# Tuning an antibody against a bacterial DUF3303 protein

The target was a small bacterial protein containing a DUF3303 domain. The site spanned helices, strands and nearby loops, with many charged side chains on show. The binder was an antibody Fv, made of heavy and light variable domains. All structures here were predicted, and effects on binding were computed from their interfaces rather than measured.

Target sequence: MKYMIIERYRPGRVKEIYERFDAKGRMMPEGVKYIGSWINTDVTVCYQLMESDSEEKLQEWIRCWSDLVDFEIVPVISSATARGKVFTK

Starting antibody: VH: DVQLQESGPSLVKPSQTLSLTCSVTGDSSTSINWSWIRKFPGNRLEYMGYVSYSGFTGYNPSLKSRISITRDTSKNQYYLDLNSVTTEDTATYYCANFSPHYWGQGTLVTVSA VL: DIVLTQSPATLSVTPGNSVSLSCRASQSVKFLLHWYQQKSHESPRLLIKFADELESGIPSRFSGSGSGTDFTLSINSVETEDFGMYFCQQLRGSLVTFGGGTKLEIK

Predicted structure:
Amino acid sequence: MKYMIIERYRPGRVKEIYERFDAKGRMMPEGVKYIGSWINTDVTVCYQLMESDSEEKLQEWIRCWSDLVDFEIVPVISSATARGKVFTK
Amino acid sequence: DVQLQESGPSLVKPSQTLSLTCSVTGDSSTSINWSWIRKFPGNRLEYMGYVSYSGFTGYNPSLKSRISITRDTSKNQYYLDLNSVTTEDTATYYCANFSPHYWGQGTLVTVSA
Amino acid sequence: DIVLTQSPATLSVTPGNSVSLSCRASQSVKFLLHWYQQKSHESPRLLIKFADELESGIPSRFSGSGSGTDFTLSINSVETEDFGMYFCQQLRGSLVTFGGGTKLEIK
């Protein structure tokens, strides 16, 4: 399943986020796939598209960052899939 | 400043259900998972499980048939139910989050006839 | 299930000397390892997060190193308030696990 992850950087922690990223990478567990991410121009919120077969694996990844970042996890589907749901009984 | 407080009975009889409440005060993130951990008399720590922001649960397989972790977000409270207890369930019980680090004070629960 | 083996079980030290505590994982936990101190009748206190990051408010005499399967907590110039239990914790697997602990005591 695909998830849009909204990452709100905790105030004053942005340098520490990038320092950890430079030292340790994203720390992706097996079964979690990074697809892409975009950051607002103020570098306070990241919108990251992920794919995972289980929330348990996604939670494993979230633990690597949750001291620095507030997460909102939104399950998402494509626009084509959404159209199919709207017009199916 | 986030603070955690465990509450519930200090004495439970064998075969009963142990029920504990974790009350959370202060600012809390919507992304925090709340875990239950217990410490046995021999200083061994055991992770019991968690409930996520979205209501997903993960349990220690050794407890999976007996454990339930639930939440009431309107009260900012998190609950542990452990069914069919024995004297081997005597321990100090903590609610916690590991990242960011928050641990409650712990509550001793004795299982005795 | 990831087993953490801490050694030694007990470590006796004269204050002012330096010590190292070992934690070995049965399989790689990458950097997802925390170190805690627990004194009698207290909650665990986080010292080191993610193998080597010092928690805010923890004295700089504490440091962590390692990755993968072999991890070390170092205490430079042990002080009398440092005596107590030390636990490692891994957070990589679906099941969080703890080591059996190392007791640090006065020699």

Residues are numbered sequentially along each chain, not by an antibody scheme, and those labelled heavy or light belong to the binder.

## Heavy Ser52Thr and Pro100Lys

The first mutant combined heavy Ser52Thr and Pro100Lys. The serine had grazed target Glu55 and Gln59, while the proline rested on target Asp67.

The pair was predicted to impair binding and was dropped. No reliable pose emerged, so contacts could not explain why.

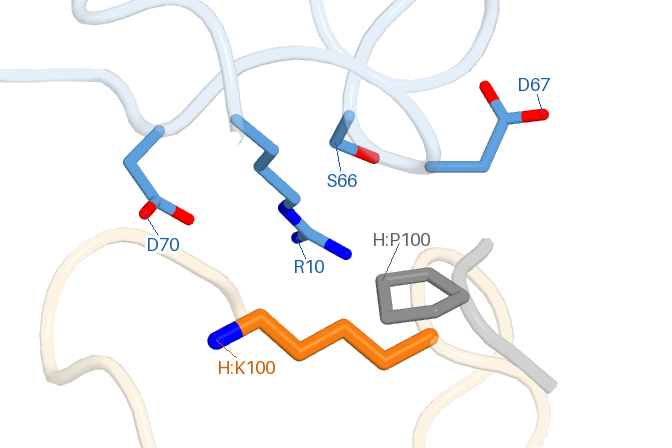
Heavy Pro100Lys near target Arg10, Asp67 and Asp70, with the old side chain gray, the new one orange and target residues blue. These views use one predicted model apiece and draw its polar contacts as dashes; only those that persist from model to model count as bonds in the text.

## Heavy Pro100Ala and light Glu53Thr

Heavy Pro100Ala replaced the same proline, alongside light Glu53Thr. The glutamate had formed salt bridges with target Arg20 and Lys24, while lying near the target's acidic Glu16 and Asp67.

This mutant was expected to reduce affinity sharply, so the starting design stayed. Its pose was uncertain, but removing the bridging charge was a plausible cost.

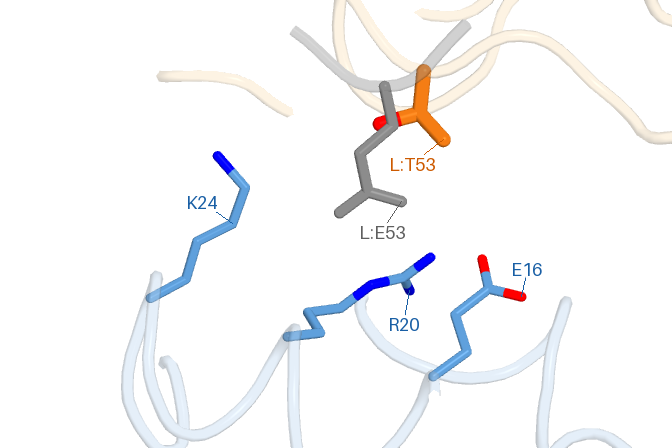
Light Glu53Thr with target Glu16, Arg20 and Lys24.

## Light Phe50Gln and Glu53Tyr

Light Glu53Tyr exchanged that glutamate for an aromatic residue. Light Phe50Gln replaced a ring that had lain against target Arg20, Arg63 and Cys64.

Binding was predicted to be impaired, and neither change was kept. Without a trustworthy pose, lost packing and charge pairing were only suspects.

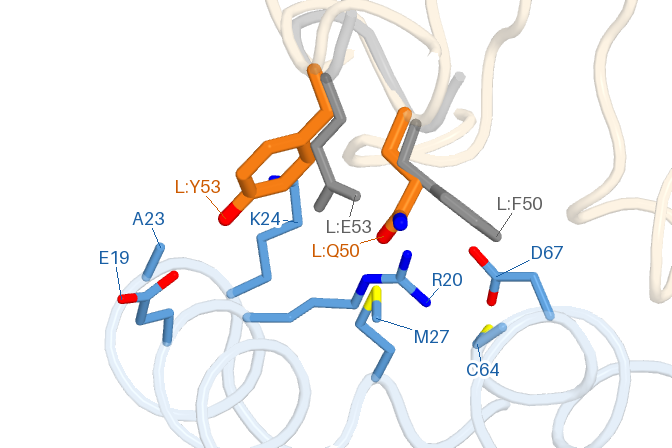
Light Phe50Gln and Glu53Tyr, overlaid on the earlier design's pose, near target Arg20, Lys24 and Cys64.

## Heavy Ser99His, light Glu53Arg and light Leu91Val

Light Glu53Arg reversed the charge facing target Arg20 and Lys24, joined by heavy Ser99His and light Leu91Val. The serine and leucine backbones had hydrogen-bonded to target Ser66 and Arg63, respectively.

The trio was expected to reduce affinity greatly and was discarded. Its placement was unresolved, although repulsion between positive charges may have contributed.

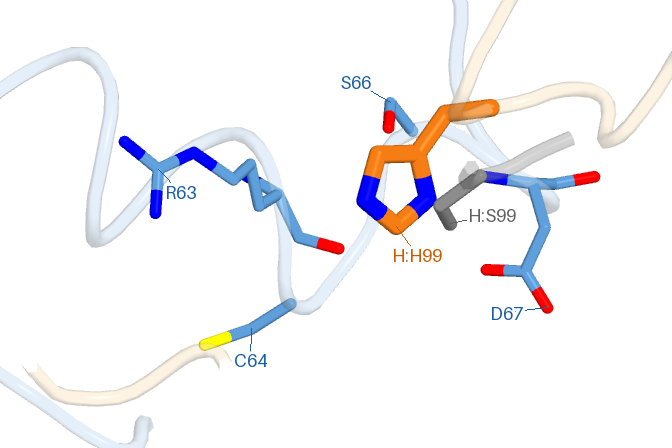
Heavy Ser99His, superimposed on the earlier design's pose, near target Arg63, Ser66 and Asp67.

## Heavy Ser54Arg and Gly58Leu

Heavy Ser54Arg and Gly58Leu enlarged two residues in the CDR-H2 loop. The serine had hydrogen-bonded to target Glu55, and the glycine had no lasting contact.

Together they were predicted to improve binding, giving a new best design so far. Heavy Arg54 formed a salt bridge with target Glu55, leaned on target Ile73 and hydrogen-bonded to its backbone. Heavy Leu58 settled against target Glu56. Further hydrogen bonds linked heavy Tyr53 to the target Ile73 backbone, the light Phe50 backbone to target Lys24, and light Ser94 to target Glu60. Longer reach and complementary charge probably helped, though neither change was tested alone.

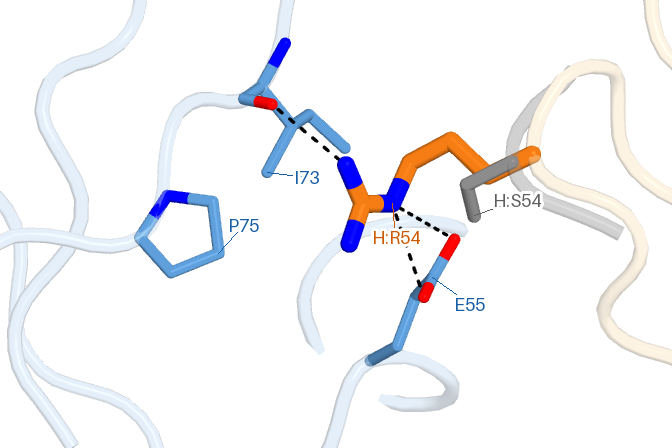
Heavy Ser54Arg with target Glu55, Ile73 and Pro75.

## Heavy Leu58Phe and Pro100Lys

Heavy Leu58Phe replaced the new leucine on target Glu56. Heavy Pro100Lys returned, at a proline that by now had no stable contact.

The combination was expected to reduce affinity and was set aside. Heavy Phe58 only brushed target Glu56, while heavy Lys100 paired with target Asp70 but approached positive Arg10. Poorer packing or repulsion may have outweighed the added salt bridge.

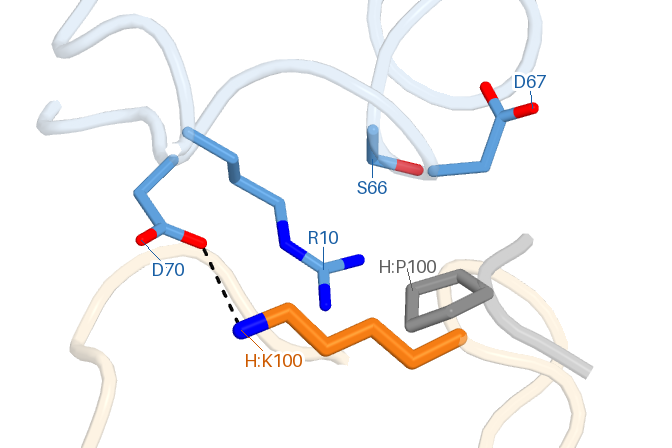
Heavy Pro100Lys among target Arg10, Ser66, Asp67 and Asp70.

## Heavy Ser31Tyr, heavy Ser52Thr and light Val96Leu

Next came heavy Ser31Tyr, heavy Ser52Thr and light Val96Leu. The old residues had only skimmed the target: the first at Phe71, the second at Glu55 and Gln59, the third at Arg63.

Expected to enhance affinity, this mutant became the best design so far. Heavy Tyr31 lay against target Phe71 and Glu72, hydrogen-bonding to the latter. Heavy Thr52 pressed against target Gln59, and light Leu96 against target Arg63. The larger side chains apparently filled gaps, outweighing the loss of heavy Tyr53's packing against target Ile73 and light Ser94's backbone hydrogen bond to target Arg63.

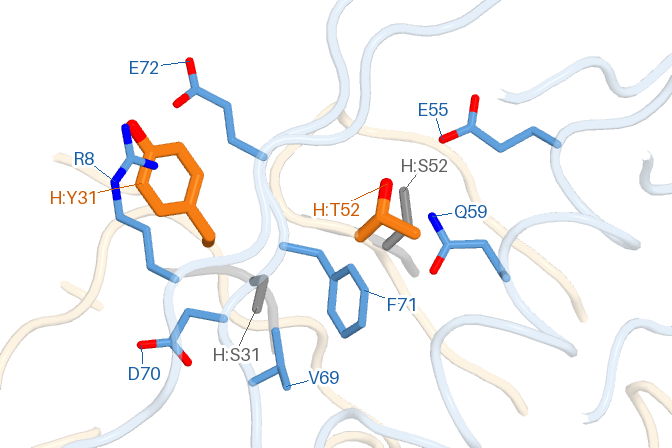
Heavy Ser31Tyr and Ser52Thr with target Glu55, Gln59, Phe71 and Glu72.

## Heavy Ser99Gly and light Phe31Leu

Heavy Ser99Gly removed a side chain that hydrogen-bonded to target Ser66 and the Asp67 backbone. Light Phe31Leu replaced a ring resting on target Lys24.

Predicted binding was essentially unchanged, and the pair was not adopted. The leucine maintained the packing, while the glycine merely grazed target Arg63 and Ser66. The serine's hydrogen bonds seemed dispensable.

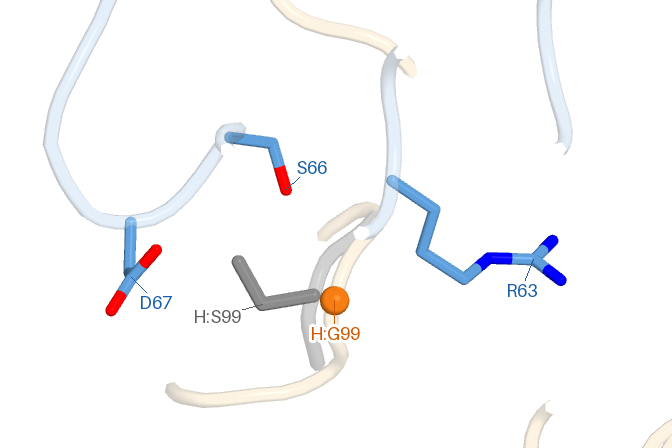
Heavy Ser99Gly beside target Arg63, Ser66 and Asp67.

## Heavy Ile32Arg and light Leu91Ala

Heavy Ile32Arg put a charge where there had been no consistent contact, and light Leu91Ala shortened a side chain lying against target Arg63.

These changes were predicted to improve binding, and both were carried forward. Heavy Arg32 formed a salt bridge with target Asp70, despite nearby Arg10. Light Ala91 scarcely reached target Arg63, light Leu32 gained packing against target Cys64, and heavy Ser99 lost its hydrogen bonds. The salt bridge was a plausible benefit, but its effect was not separated from the alanine's.

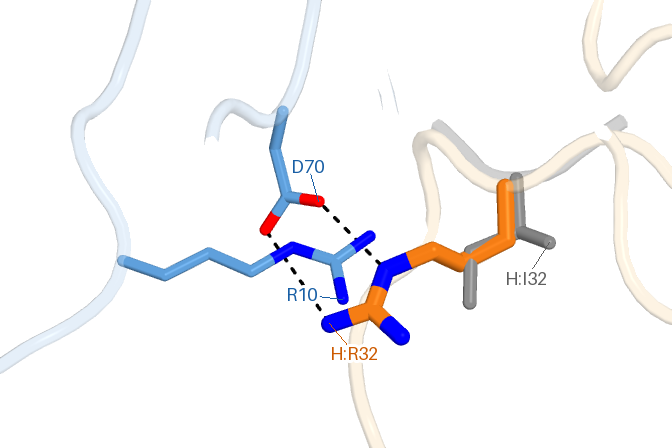
Heavy Ile32Arg with target Arg10 and Asp70.

## Heavy Tyr53Trp, light Leu32Met and light Asp52Gly

This mutant carried heavy Tyr53Trp, light Leu32Met and light Asp52Gly. On the target, the tyrosine had hydrogen-bonded to the Ile73 backbone, the leucine had touched Cys64, and the aspartate had paired with Lys24.

The prediction was impaired binding, so the best design so far stood. The tryptophan covered target Glu72 and Ile73 without the hydrogen bond, and the methionine still met Cys64. Target Lys24 lost both the aspartate's salt bridge and its bond to the light Phe50 backbone. Extra packing probably could not replace those polar contacts.

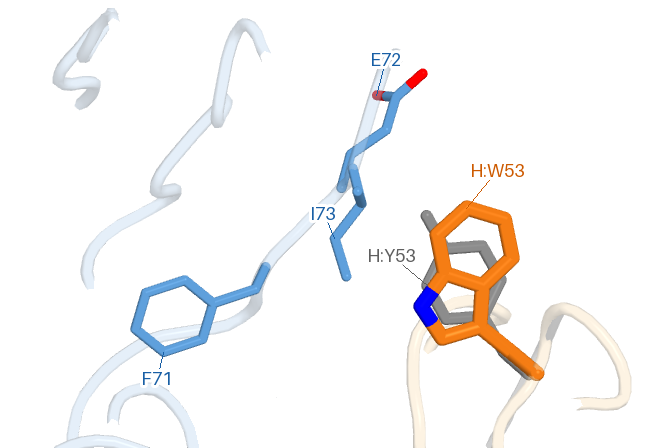
Heavy Tyr53Trp beside target Phe71, Glu72 and Ile73.

## Heavy Ser29Thr, heavy Arg54Thr and light Lys30Phe

Heavy Arg54Thr replaced the arginine spanning target Glu55 and Ile73. With it came heavy Ser29Thr, at a residue skimming target Asp70, and light Lys30Phe, at one with no regular partner.

The set was expected to reduce affinity and was not kept. Light Phe30 reached target Met27, but heavy Thr29 made no lasting contact and heavy Thr54 hardly met target Glu55. Losing the arginine's interactions was the likeliest cost.

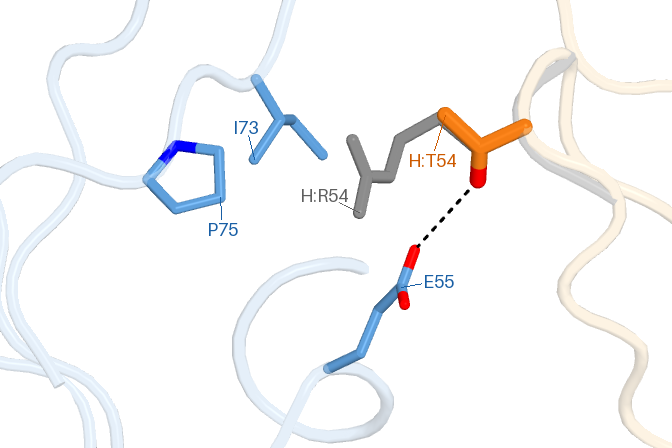
Heavy Arg54Thr with target Glu55, Ile73 and Pro75.

## Heavy Ser99Pro and light Phe31Leu

Heavy Ser99Pro altered a serine now only brushing target Arg63 and Ser66. Light Phe31Leu again replaced the ring on target Lys24.

This pairing was predicted to impair binding severely and was rejected. Both positions kept similar contacts, but heavy Tyr47 lost its hydrogen bond to target Arg63, and heavy Phe98 left target Gln59 and Ile62. The light Ala91 and Gly93 backbones gained bonds to target Arg63. Since the same leucine had been tolerated alongside heavy Gly99, proline was the likely culprit, perhaps by constraining the CDR-H3 backbone.

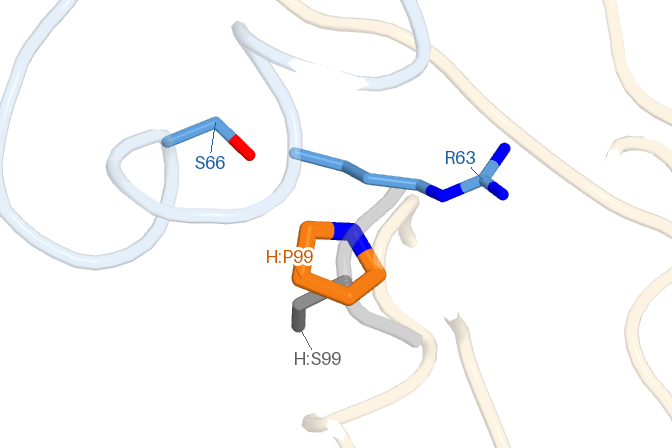
Heavy Ser99Pro near target Arg63 and Ser66.

## Heavy Phe56Arg and light Asp52Tyr

Heavy Phe56Arg replaced a ring lying across target Glu55 and Glu56, while light Asp52Tyr replaced a charge partner of target Lys24.

Affinity was expected to be reduced, and both changes were left behind. Heavy Arg56 formed a salt bridge with target Glu55, where heavy Arg54 also gained packing. However, light Tyr52 found no stable partner, and the light Phe50 backbone again lost target Lys24. Those losses, or the missing ring, may have outweighed the gains.

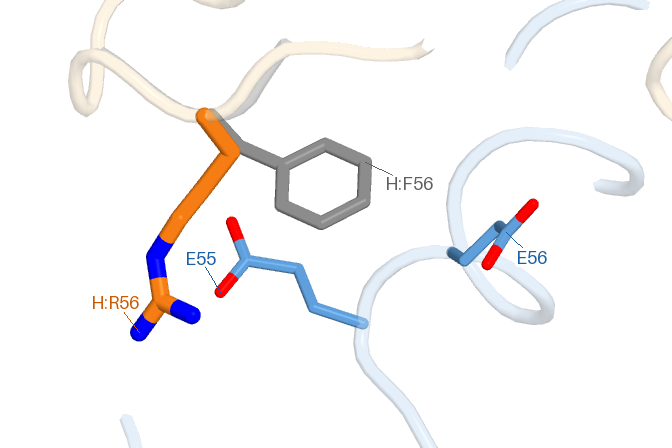
Heavy Phe56Arg with target Glu55 and Glu56.

## Heavy Tyr53His and light Ser94Glu

Heavy Tyr53His and light Ser94Glu changed two hydrogen-bonding residues. The tyrosine had engaged the target Ile73 backbone, and the serine target Glu56 and Glu60.

The mutant was predicted to impair binding substantially and went no further. Heavy His53 held no lasting contact, and light Glu94 sat against the like-charged target Glu56. Heavy Tyr47 and Arg54 also lost their hydrogen bonds. Repulsion and a disrupted polar network probably both mattered.

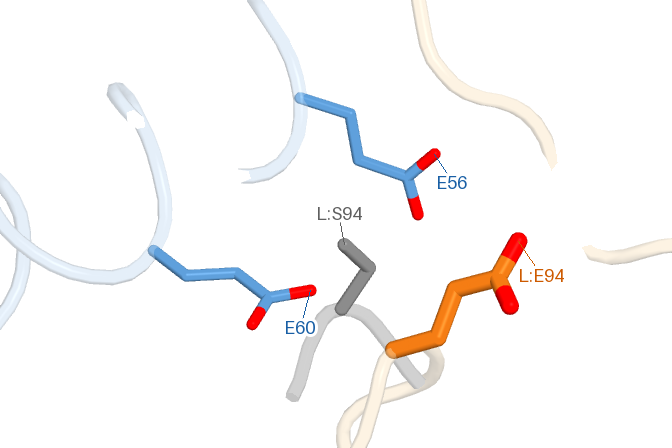
Light Ser94Glu beside target Glu56 and Glu60.

## Heavy Ser29Lys and light Lys30Val

Heavy Ser29Lys and light Lys30Val lay at the margins. The serine had grazed target Asp70, and the original lysine had no consistent contact.

They were expected to reduce affinity markedly and were not retained. Neither new residue engaged the target steadily, yet hydrogen bonds vanished from heavy Tyr47 and Phe98 to target Arg63, and from heavy Arg54 to target Ile73. Local contacts did not explain these losses.

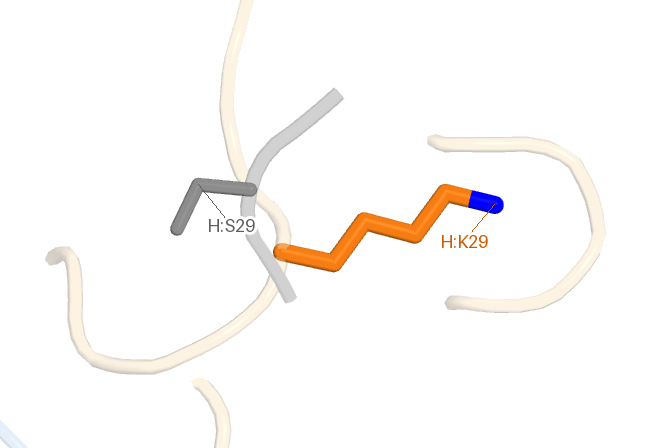
Heavy Ser29Lys, with the old binder overlaid on the new pose and no target residue near enough to draw.

## The resulting design

The overall best design carried heavy Ser31Tyr, Ile32Arg, Ser52Thr, Ser54Arg and Gly58Leu, plus light Leu91Ala and Val96Leu. It was predicted to improve binding greatly over the start, with a confidently modelled interface.

Final antibody: VH: DVQLQESGPSLVKPSQTLSLTCSVTGDSSTYRNWSWIRKFPGNRLEYMGYVTYRGFTLYNPSLKSRISITRDTSKNQYYLDLNSVTTEDTATYYCANFSPHYWGQGTLVTVSA VL: DIVLTQSPATLSVTPGNSVSLSCRASQSVKFLLHWYQQKSHESPRLLIKFADELESGIPSRFSGSGSGTDFTLSINSVETEDFGMYFCQQARGSLLTFGGGTKLEIK

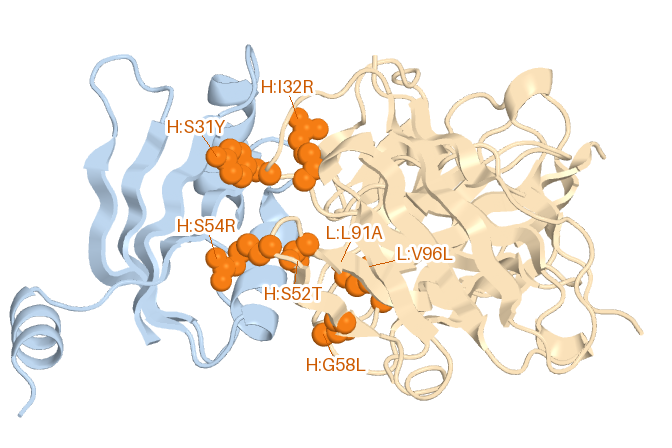
The final complex, with the target pale blue, the binder pale orange and side chains that differ from the start as orange spheres.

## What this target wants

The predictions favored matching charge patch by patch: arginines at heavy 32 and 54 for target Asp70 and Glu55, and acidic residues at light 52 and 53 for the target's Arg20 and Lys24 patch. They also favored hydrogen-bonding tyrosines at heavy 31 and 53 along the target's Phe71 to Ile73 strand, and a small, neutral hydroxyl at light 94.

For packing, the preferred design placed heavy Thr52, Phe56, Leu58 and Phe98 and light Leu96 along the target's Glu55 to Arg63 helix, with heavy Tyr47 bonding to Arg63. Light Phe50 covered target Arg20, Lys24 and Cys64.

The predictions disfavored mutants with proline at heavy 99, lysine at heavy 100 or glutamate at light 94, and those that gave up heavy Arg54, light Asp52 or light Glu53. Because every mutant combined changes, these preferences for individual positions remain inferences.